The binder covers an edge of a β-sheet on Immunity protein 50 from Pseudomonadota, along with the hydrophobic strand and loop residues beside it. All structures and binding effects described here are inferred by computation, not observed in experiments.

Target sequence: MWFDHANGNEKIRFMFNNELSIERVEFENILFYDLSKVRIRFNSKIIPTTVPEKWKGVNFNAISIGLVFIGLKQLTLSGERIGFECSPELCHSGNITSLRIEDERGVQFMTLSAEAMVIDSIEPYLDQRWR

Starting minibinder, 76 residues: GRVRVSFSFTLVLEDLMIYLKYKIPALDEEFEEDVRKALEKFGLDPEIEIETDDEEKFLSIVQRILELFQYFKDIN

The predicted pose of the binder on its target:
Amino acid sequence: MWFDHANGNEKIRFMFNNELSIERVEFENILFYDLSKVRIRFNSKIIPTTVPEKWKGVNFNAISIGLVFIGLKQLTLSGERIGFECSPELCHSGNITSLRIEDERGVQFMTLSAEAMVIDSIEPYLDQRWR
Amino acid sequence: GRVRVSFSFTLVLEDLMIYLKYKIPALDEEFEEDVRKALEKFGLDPEIEIETDDEEKFLSIVQRILELFQYFKDIN
């Protein structure tokens, strides 16, 4: 699974019984903490199989997944917009985690390599774009 | 969105080489004024190509480009 080598993957075990896909998610944004640490956020329509107690009573139809990459070695970013649908490709080899993202047209948007990946957050999200 | 911009950069920390290139044209004549106003709002030139080891300068420019993308997403 894409999260097997990530710190904080117990959230996925608890909430999704280790069955959380990152195929066909919305690329939301990037936040740079500094040159070696970035957070990437995706929106997904997958709903937890086990809803956390904190989420009960919260109106949501999707989740927001925050991934933090630490010890950044390389980052290339090239594109025209954010908010596109994508299927991030994550690989782990030789103590390096690599990420590749293409936009909806199959054009490369991002590649990075880092020493570690953290599942920083999984939060409830209400998508209201279908107003 | 109706407004598209393009940018690219590569960051390689081992070499501390930072290369940033972007071009932010309006892809439709209808939106040229909107793009120009947004560039002024975020303090961005329509075209730039730089190579620098100034980390703060690089992050400032990239952050403003990402804020521009969010701005166009929010109004489109």
């Amino acid at each position: 699974m894409w999260f097997d080598h990530a710190n904080g993957n117990e959230k996925i075990r608890f909430m999704f019984n280790n069955e959380l896909s990152i195929e066909r998610v919305e690329f939301e944004n990037i936040l740079f903490y500094d040159l070696s640490k970035v957070r990437i956020r995706f929106n997904s329509k997958i709903i937890p199989t086990t809803v956390p107690e904190k989420w009960k009573g919260v109106n949501f139809n999707a989740i927001s997944i925050g991934l933090v990459f630490i010890g950044l070695k390389q980052l290339t970013l090239s594109g025209e917009r954010i908010g596109f649908e994508c299927s991030p490709e994550l690989c782990h080899s030789g103590n390096i985690t690599s990420l590749r993202i293409e936009d909806e047209r199959g054009v490369q948007f991002m590649t990075l390599s880092a020493e570690a990946m953290v599942i920083d957050s999984i939060e409830p999200y209400l998508d209201q774009r279908w107003r | 969105g109706r407004v598209r911009v393009s940018f690219s950069f590569t960051l390689v920390l081992e070499d501390l080489m930072i290369y940033l290139k972007y071009k932010i044209p309006a892809l439709d004549e209808e939106f040229e004024e909107d793009v120009r106003k947004a560039l002024e709002k975020f303090g961005l030139d329509p075209e730039i190509e730089i190579e620098t080891d100034d980390e703060e300068k690089f992050l400032s420019i990239v952050q403003r480009i990402l804020e521009l993308f969010q701005y166009f997403k929010d109004i489109n």

The binder's first strand pairs with the target's edge through backbone hydrogen bonds, from binder F7, F9, L11 and L13 to target G79, L77, L75 and K73, respectively. Its second helix lies across target I30, F32, L35 and I82.

Each design makes replacements in the reference, the best binder so far, beginning with the starting sequence. Replacements carry forward only when a design outranks the reference.

## Design 1: F7L and V62I

In terms of binding the target, F7L with V62I is predicted to make the binder far inferior to the reference. Binder F7 rests against target L77 and G79, and binder V62 against target F32. The variant has no reliable pose. Both replacements stay hydrophobic, so shape may matter at one site or both.

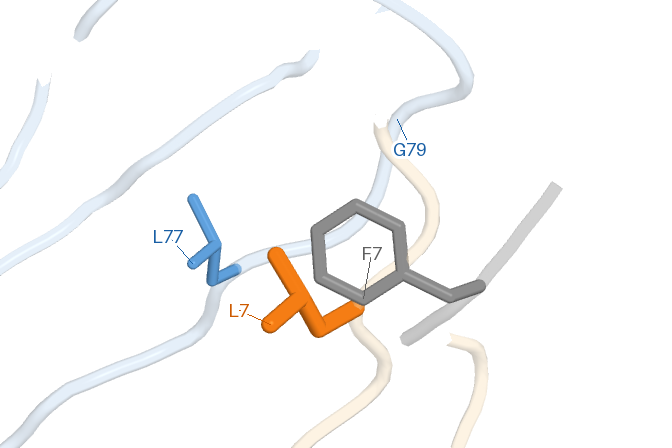
F7L beside target L77 and G79, with the old side chain gray, the new one orange and target residues blue. These views use one predicted model apiece and draw its polar contacts as dashes; the description keeps to bonds found in a majority of the models.

## Design 2: F9L and V12I

F9L with V12I likely makes a much looser binder than the reference, according to the prediction. Binder F9 contacts target F32, L75 and L77, while binder V12 only grazes target K73. Leucine offers less surface than phenylalanine, but without a dependable pose neither replacement can take the blame.

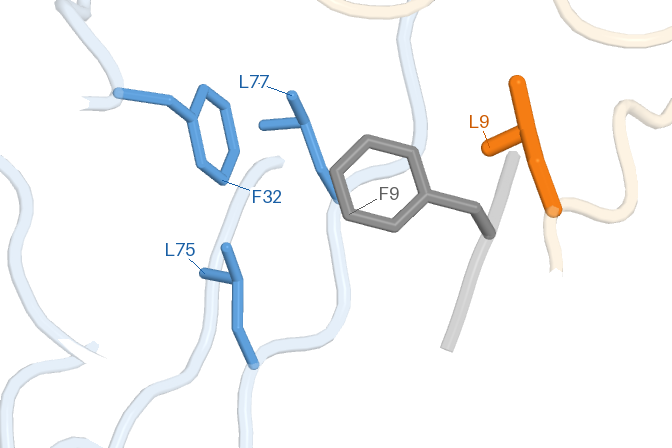
F9L with target F32, L75 and L77.

## Design 3: L59E and V62A

Relative to the reference, L59E with V62A makes a far poorer predicted binder. Both original side chains cover target F32, and binder L59 also meets target D34 and L35. The new contacts are uncertain, but glutamate would bring negative charge near the target's aspartate, and alanine would cover less of the aromatic ring.

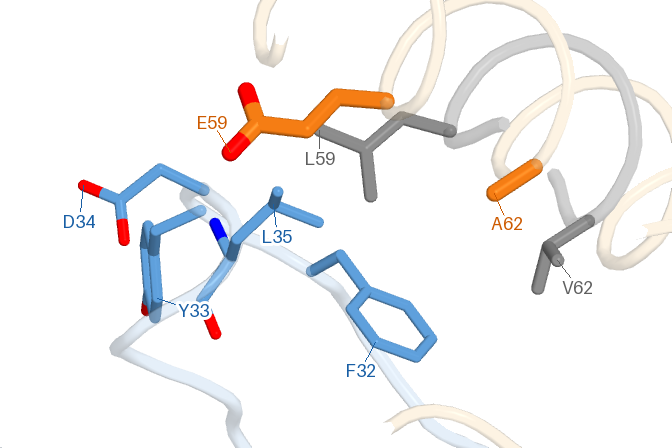
L59E and V62A with target F32, Y33, D34 and L35.

## Design 4: L13V and L59H

After L13V and L59H, the binder is expected to show a large loss in affinity. Binder L13 nestles against target L35, S36 and L72, and binder L59 shares the L35 contact. No convincing pose emerges. A shorter valine and a more polar histidine may enclose that target leucine less well.

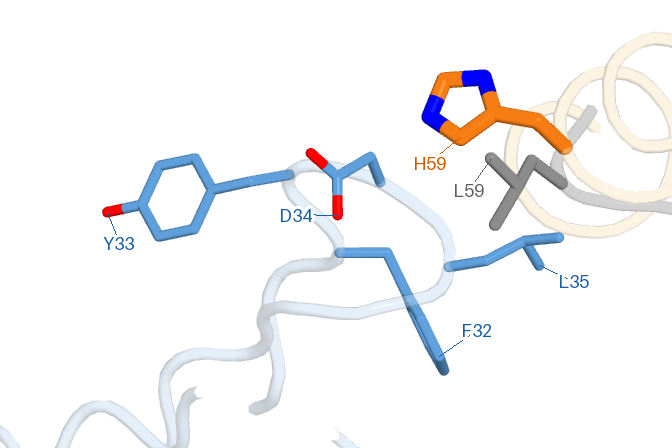
L59H with target F32, Y33, D34 and L35.

## Design 5: V5Y and S6Y

The computed outcome of V5Y with S6Y is a loss of binding. Both original residues merely brush target G79 and E80, so lost contacts explain little. Two bulky rings might crowd this end of the strand, though the variant's placement is too uncertain to tell.

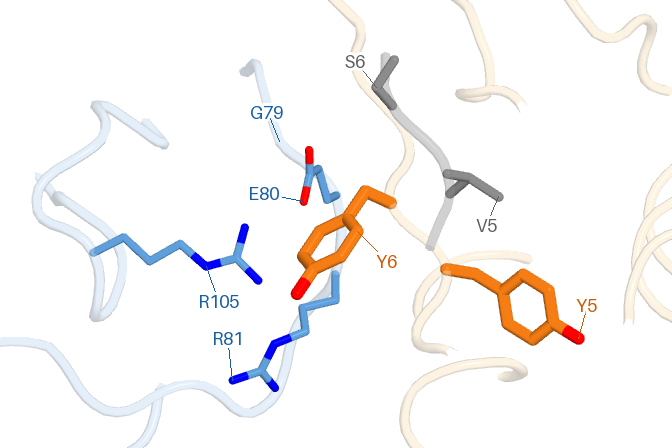
V5Y and S6Y with target G79, E80, R81 and R105.

## Design 6: F58Y and K73R

For binding the target, F58Y with K73R is modelled as far inferior to the reference. Binder F58 leans on target L35, and binder K73 lies against target I82 and G83, near target R129. The variant cannot be placed reliably. Tyrosine may bring a hydroxyl into nonpolar surroundings, while arginine keeps a positive charge near the target's own.

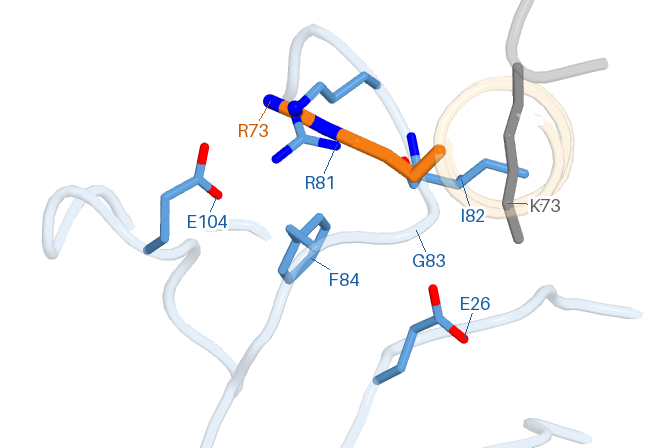
K73R with target E26, R81, I82, G83, F84 and E104.

## Design 7: F58I and Q70H

F58I with Q70H is predicted to make the binder much looser than the reference. Binder F58 and Q70 touch target L35 and I82, respectively, and their replacements have no trustworthy contacts. Isoleucine branches close to the backbone, which could suit this helix poorly, but the histidine may contribute too.

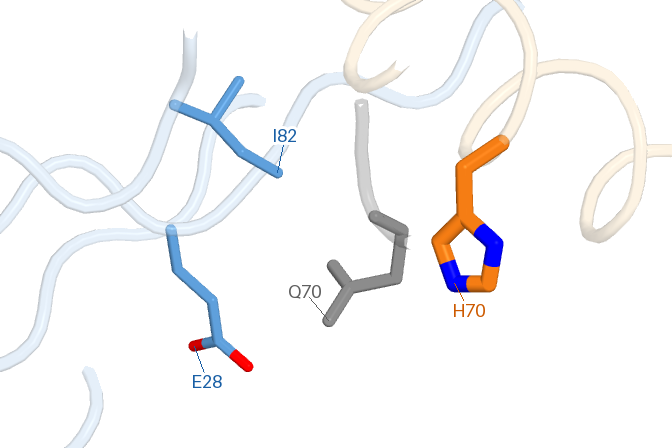
Q70H with target E28 and I82.

## Design 8: F7D and F69V

Relative to the reference, F7D with F69V is expected to make a far poorer binder. Binder F7 covers target L77 and G79, and binder F69 covers target E80, R81 and I82. No clear pose remains. Aspartate is a plausible liability, since burying its charge against a leucine would be costly.

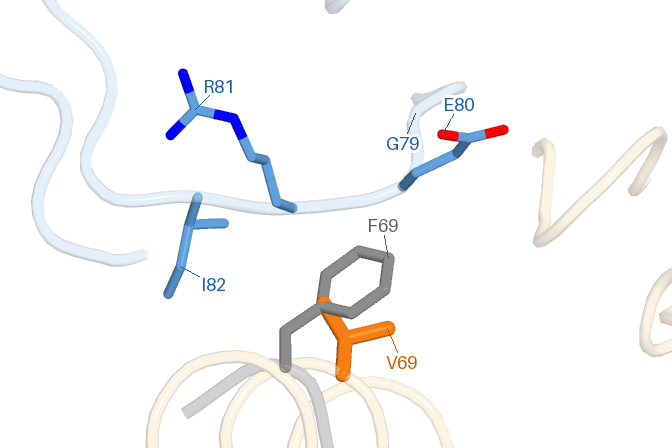
F69V with target G79, E80, R81 and I82.

## Design 9: V12A and F69Y

After V12A and F69Y, the binder shows a steep loss in computed affinity. Binder V12 hardly meets the target, whereas binder F69 sits against the loop around target I82. The added hydroxyl may fit badly there, or alanine may weaken the binder's strand. The pose is too doubtful to distinguish these ideas.

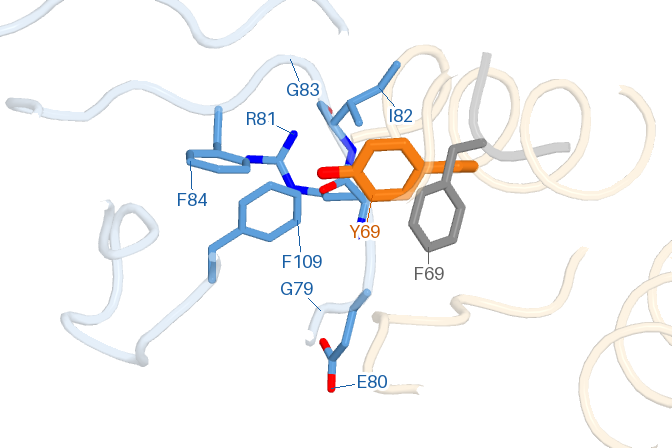
F69Y with target G79 through F84, and F109.

## Design 10: L11M and F58I

The predicted outcome of L11M with F58I is a large loss of binding. Both original side chains press on target L35. A flexible methionine and a β-branched isoleucine may fit around it less well, although no secure pose is available to show this.

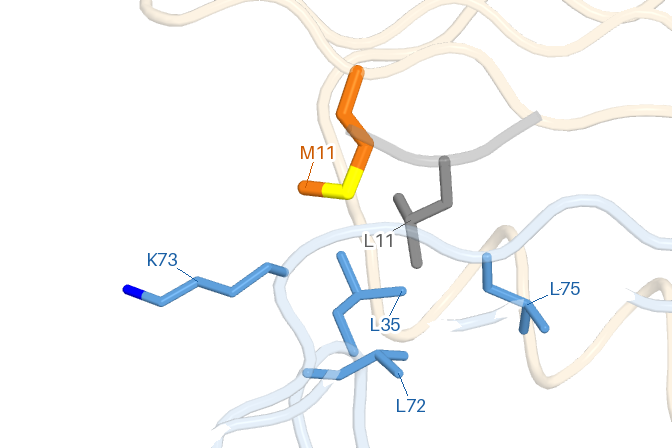
L11M with target L35, L72, K73 and L75.

## Design 11: L11K and E55R

In modelled binding, L11K with E55R leaves the binder far inferior to the reference. Binder L11 and E55 both contact target L35. The new arrangement is unresolved, but lysine would put a charge at a hydrophobic strand position, and arginine reverses another charge nearby.

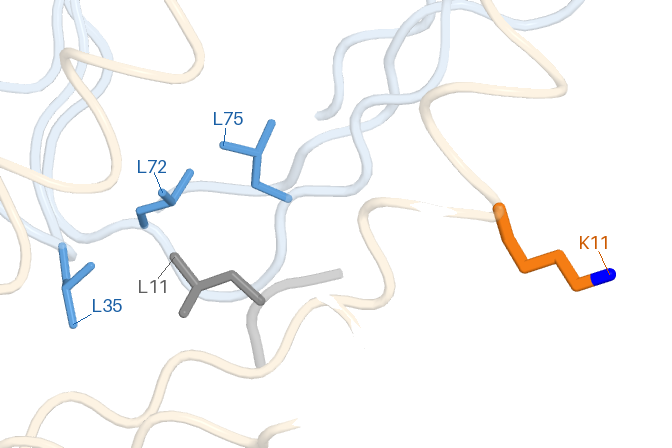
L11K with target L35, L72 and L75.

## Design 12: L13F and E55H

L13F with E55H is expected to give a much looser binder than the reference. Binder L13 fits against target L35, S36 and L72, with binder E55 also touching that L35. The variant lacks a credible pose. Phenylalanine may be too bulky here, though its effect cannot be separated from the histidine's.

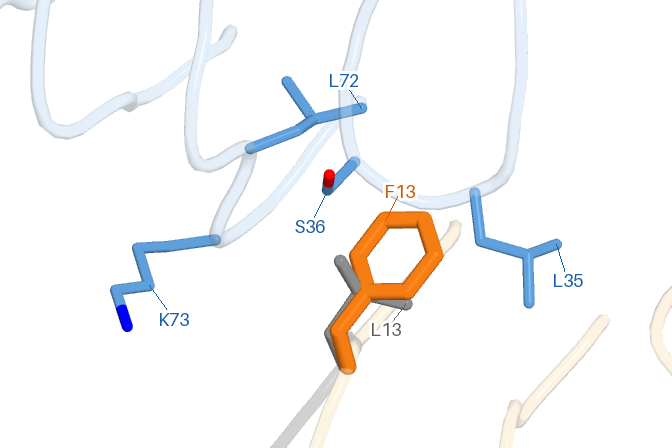
L13F with target L35, S36, L72 and K73.

## Design 13: F58A and L66A

Relative to the reference, still the starting sequence, F58A with L66A makes a far better predicted binder. Binder A58 keeps the contact with target L35, while A66 only skims target I30 and F32, which the leucine had covered.

Elsewhere, binder F7 gains contacts with target E80 and F109, and binder L11 reaches target F32 as binder L59 leaves it. Binder S8 loses contact with target S78, and binder R4 is no longer near the like charge of target R105. Smaller, helix-favoring side chains may let the strand settle more snugly. Both replacements enter the new reference.

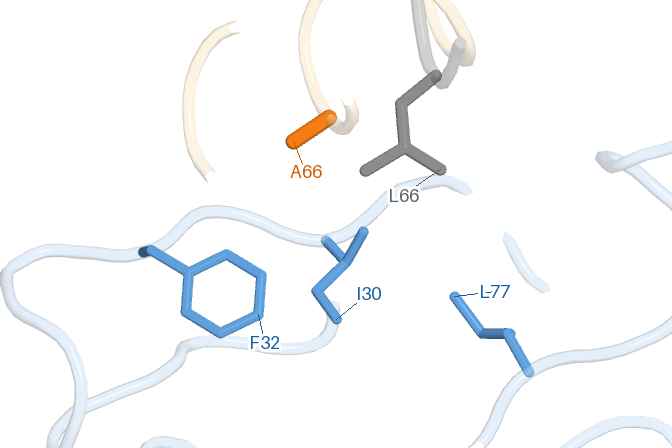
L66A with target I30, F32 and L77.

## Design 14: F9L and V12I

After F9L and V12I, now on the new reference, the binder is again predicted to lose much of its affinity. Binder F9 still spans target F32, L75 and L77, and binder V12 lightly touches target K73 and Q74. The variant has no dependable pose, so the two alanines do not appear to rescue this pair.

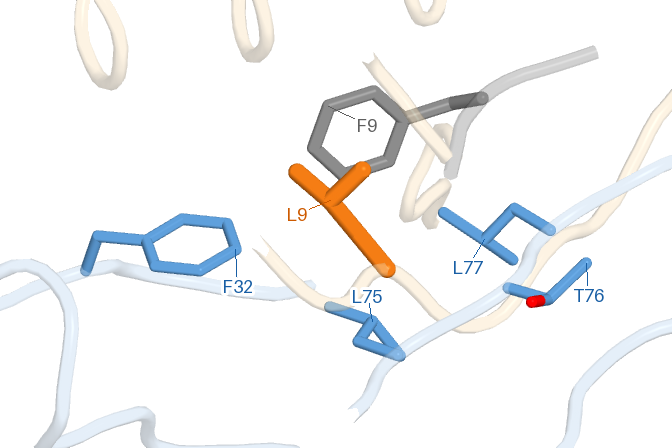
F9L with target F32, L75, T76 and L77.

## Design 15: L16G and F69I

The computed outcome of L16G with F69I is a large gain in binding. In the reference, binder F69 contacts target L77 and I82. I69 keeps only the latter, and binder R4 regains a salt bridge to target E80 that it had in the starting design. Binder position 16 lies in a loop, with no consistent target contact before or after. Isoleucine may fit more neatly, or glycine may relax the loop. Both carry forward.

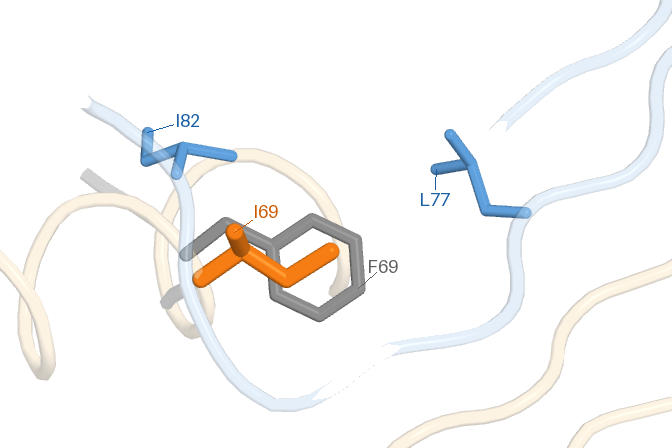
F69I with target L77 and I82.

## Design 16: F9L and F31S

In terms of predicted binding, F9L with F31S makes the binder superior to the reference. Binder L9 retains the backbone hydrogen bond and packing with target L77 but gives up target F32 and L75. Binder V62 also loses a contact with target L35. Binder position 31, in the first helix, has no lasting target contact in either form.

These contacts do not explain the gain. F9L has both a different partner and a different background here, so its earlier losses may reflect V12I or the surrounding structure. Both replacements are kept.

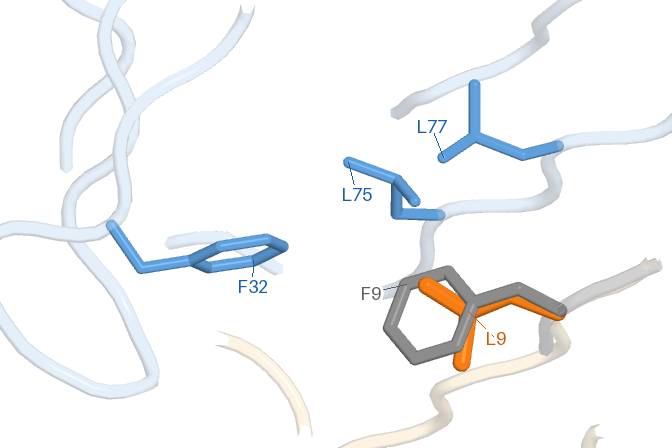
F9L with target F32, L75 and L77.

## What this target wants

Design 16 is the best overall, carrying F9L, L16G, F31S, F58A, L66A and F69I. It ranks far above the start in predicted binding, and its interface is modelled with confidence.

Final sequence: GRVRVSFSLTLVLEDGMIYLKYKIPALDEESEEDVRKALEKFGLDPEIEIETDDEEKALSIVQRIAELIQYFKDIN

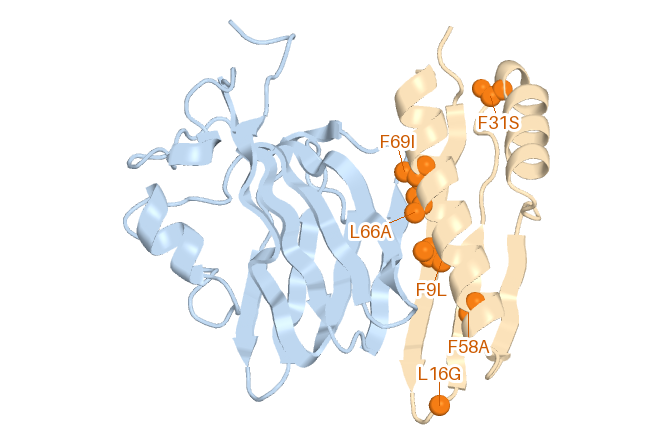
The final complex, with the target pale blue, the binder pale orange and side chains that differ from the start as orange spheres.

The predictions favor a strand that pairs with the target's edge and presents hydrophobic side chains at alternating positions. Binder F7 lies over target G79 and E80, binder L9 on target L77, and binder L11 and L13 around target L35.

On the helix, they favor alanines at binder positions 58 and 66 together, with aliphatic side chains nearby: binder L59 on target D34 and L35, V62 on target F32, and I69 on target I82. Binder E55 and K73 add packing, and binder Q63 hydrogen-bonds to the backbone of target F32. Outside the helix, binder I18 and L27 touch target L35 and E80, respectively.

The predictions disfavor designs with charges at binder positions 7, 11 or 59, tyrosines at 5 and 6, or a resized side chain at 12, 13 or 62. Because every replacement comes with a partner, these preferences remain inferences about combinations. Overall, this surface appears to reward a well-fitting strand and helix more than large side chains.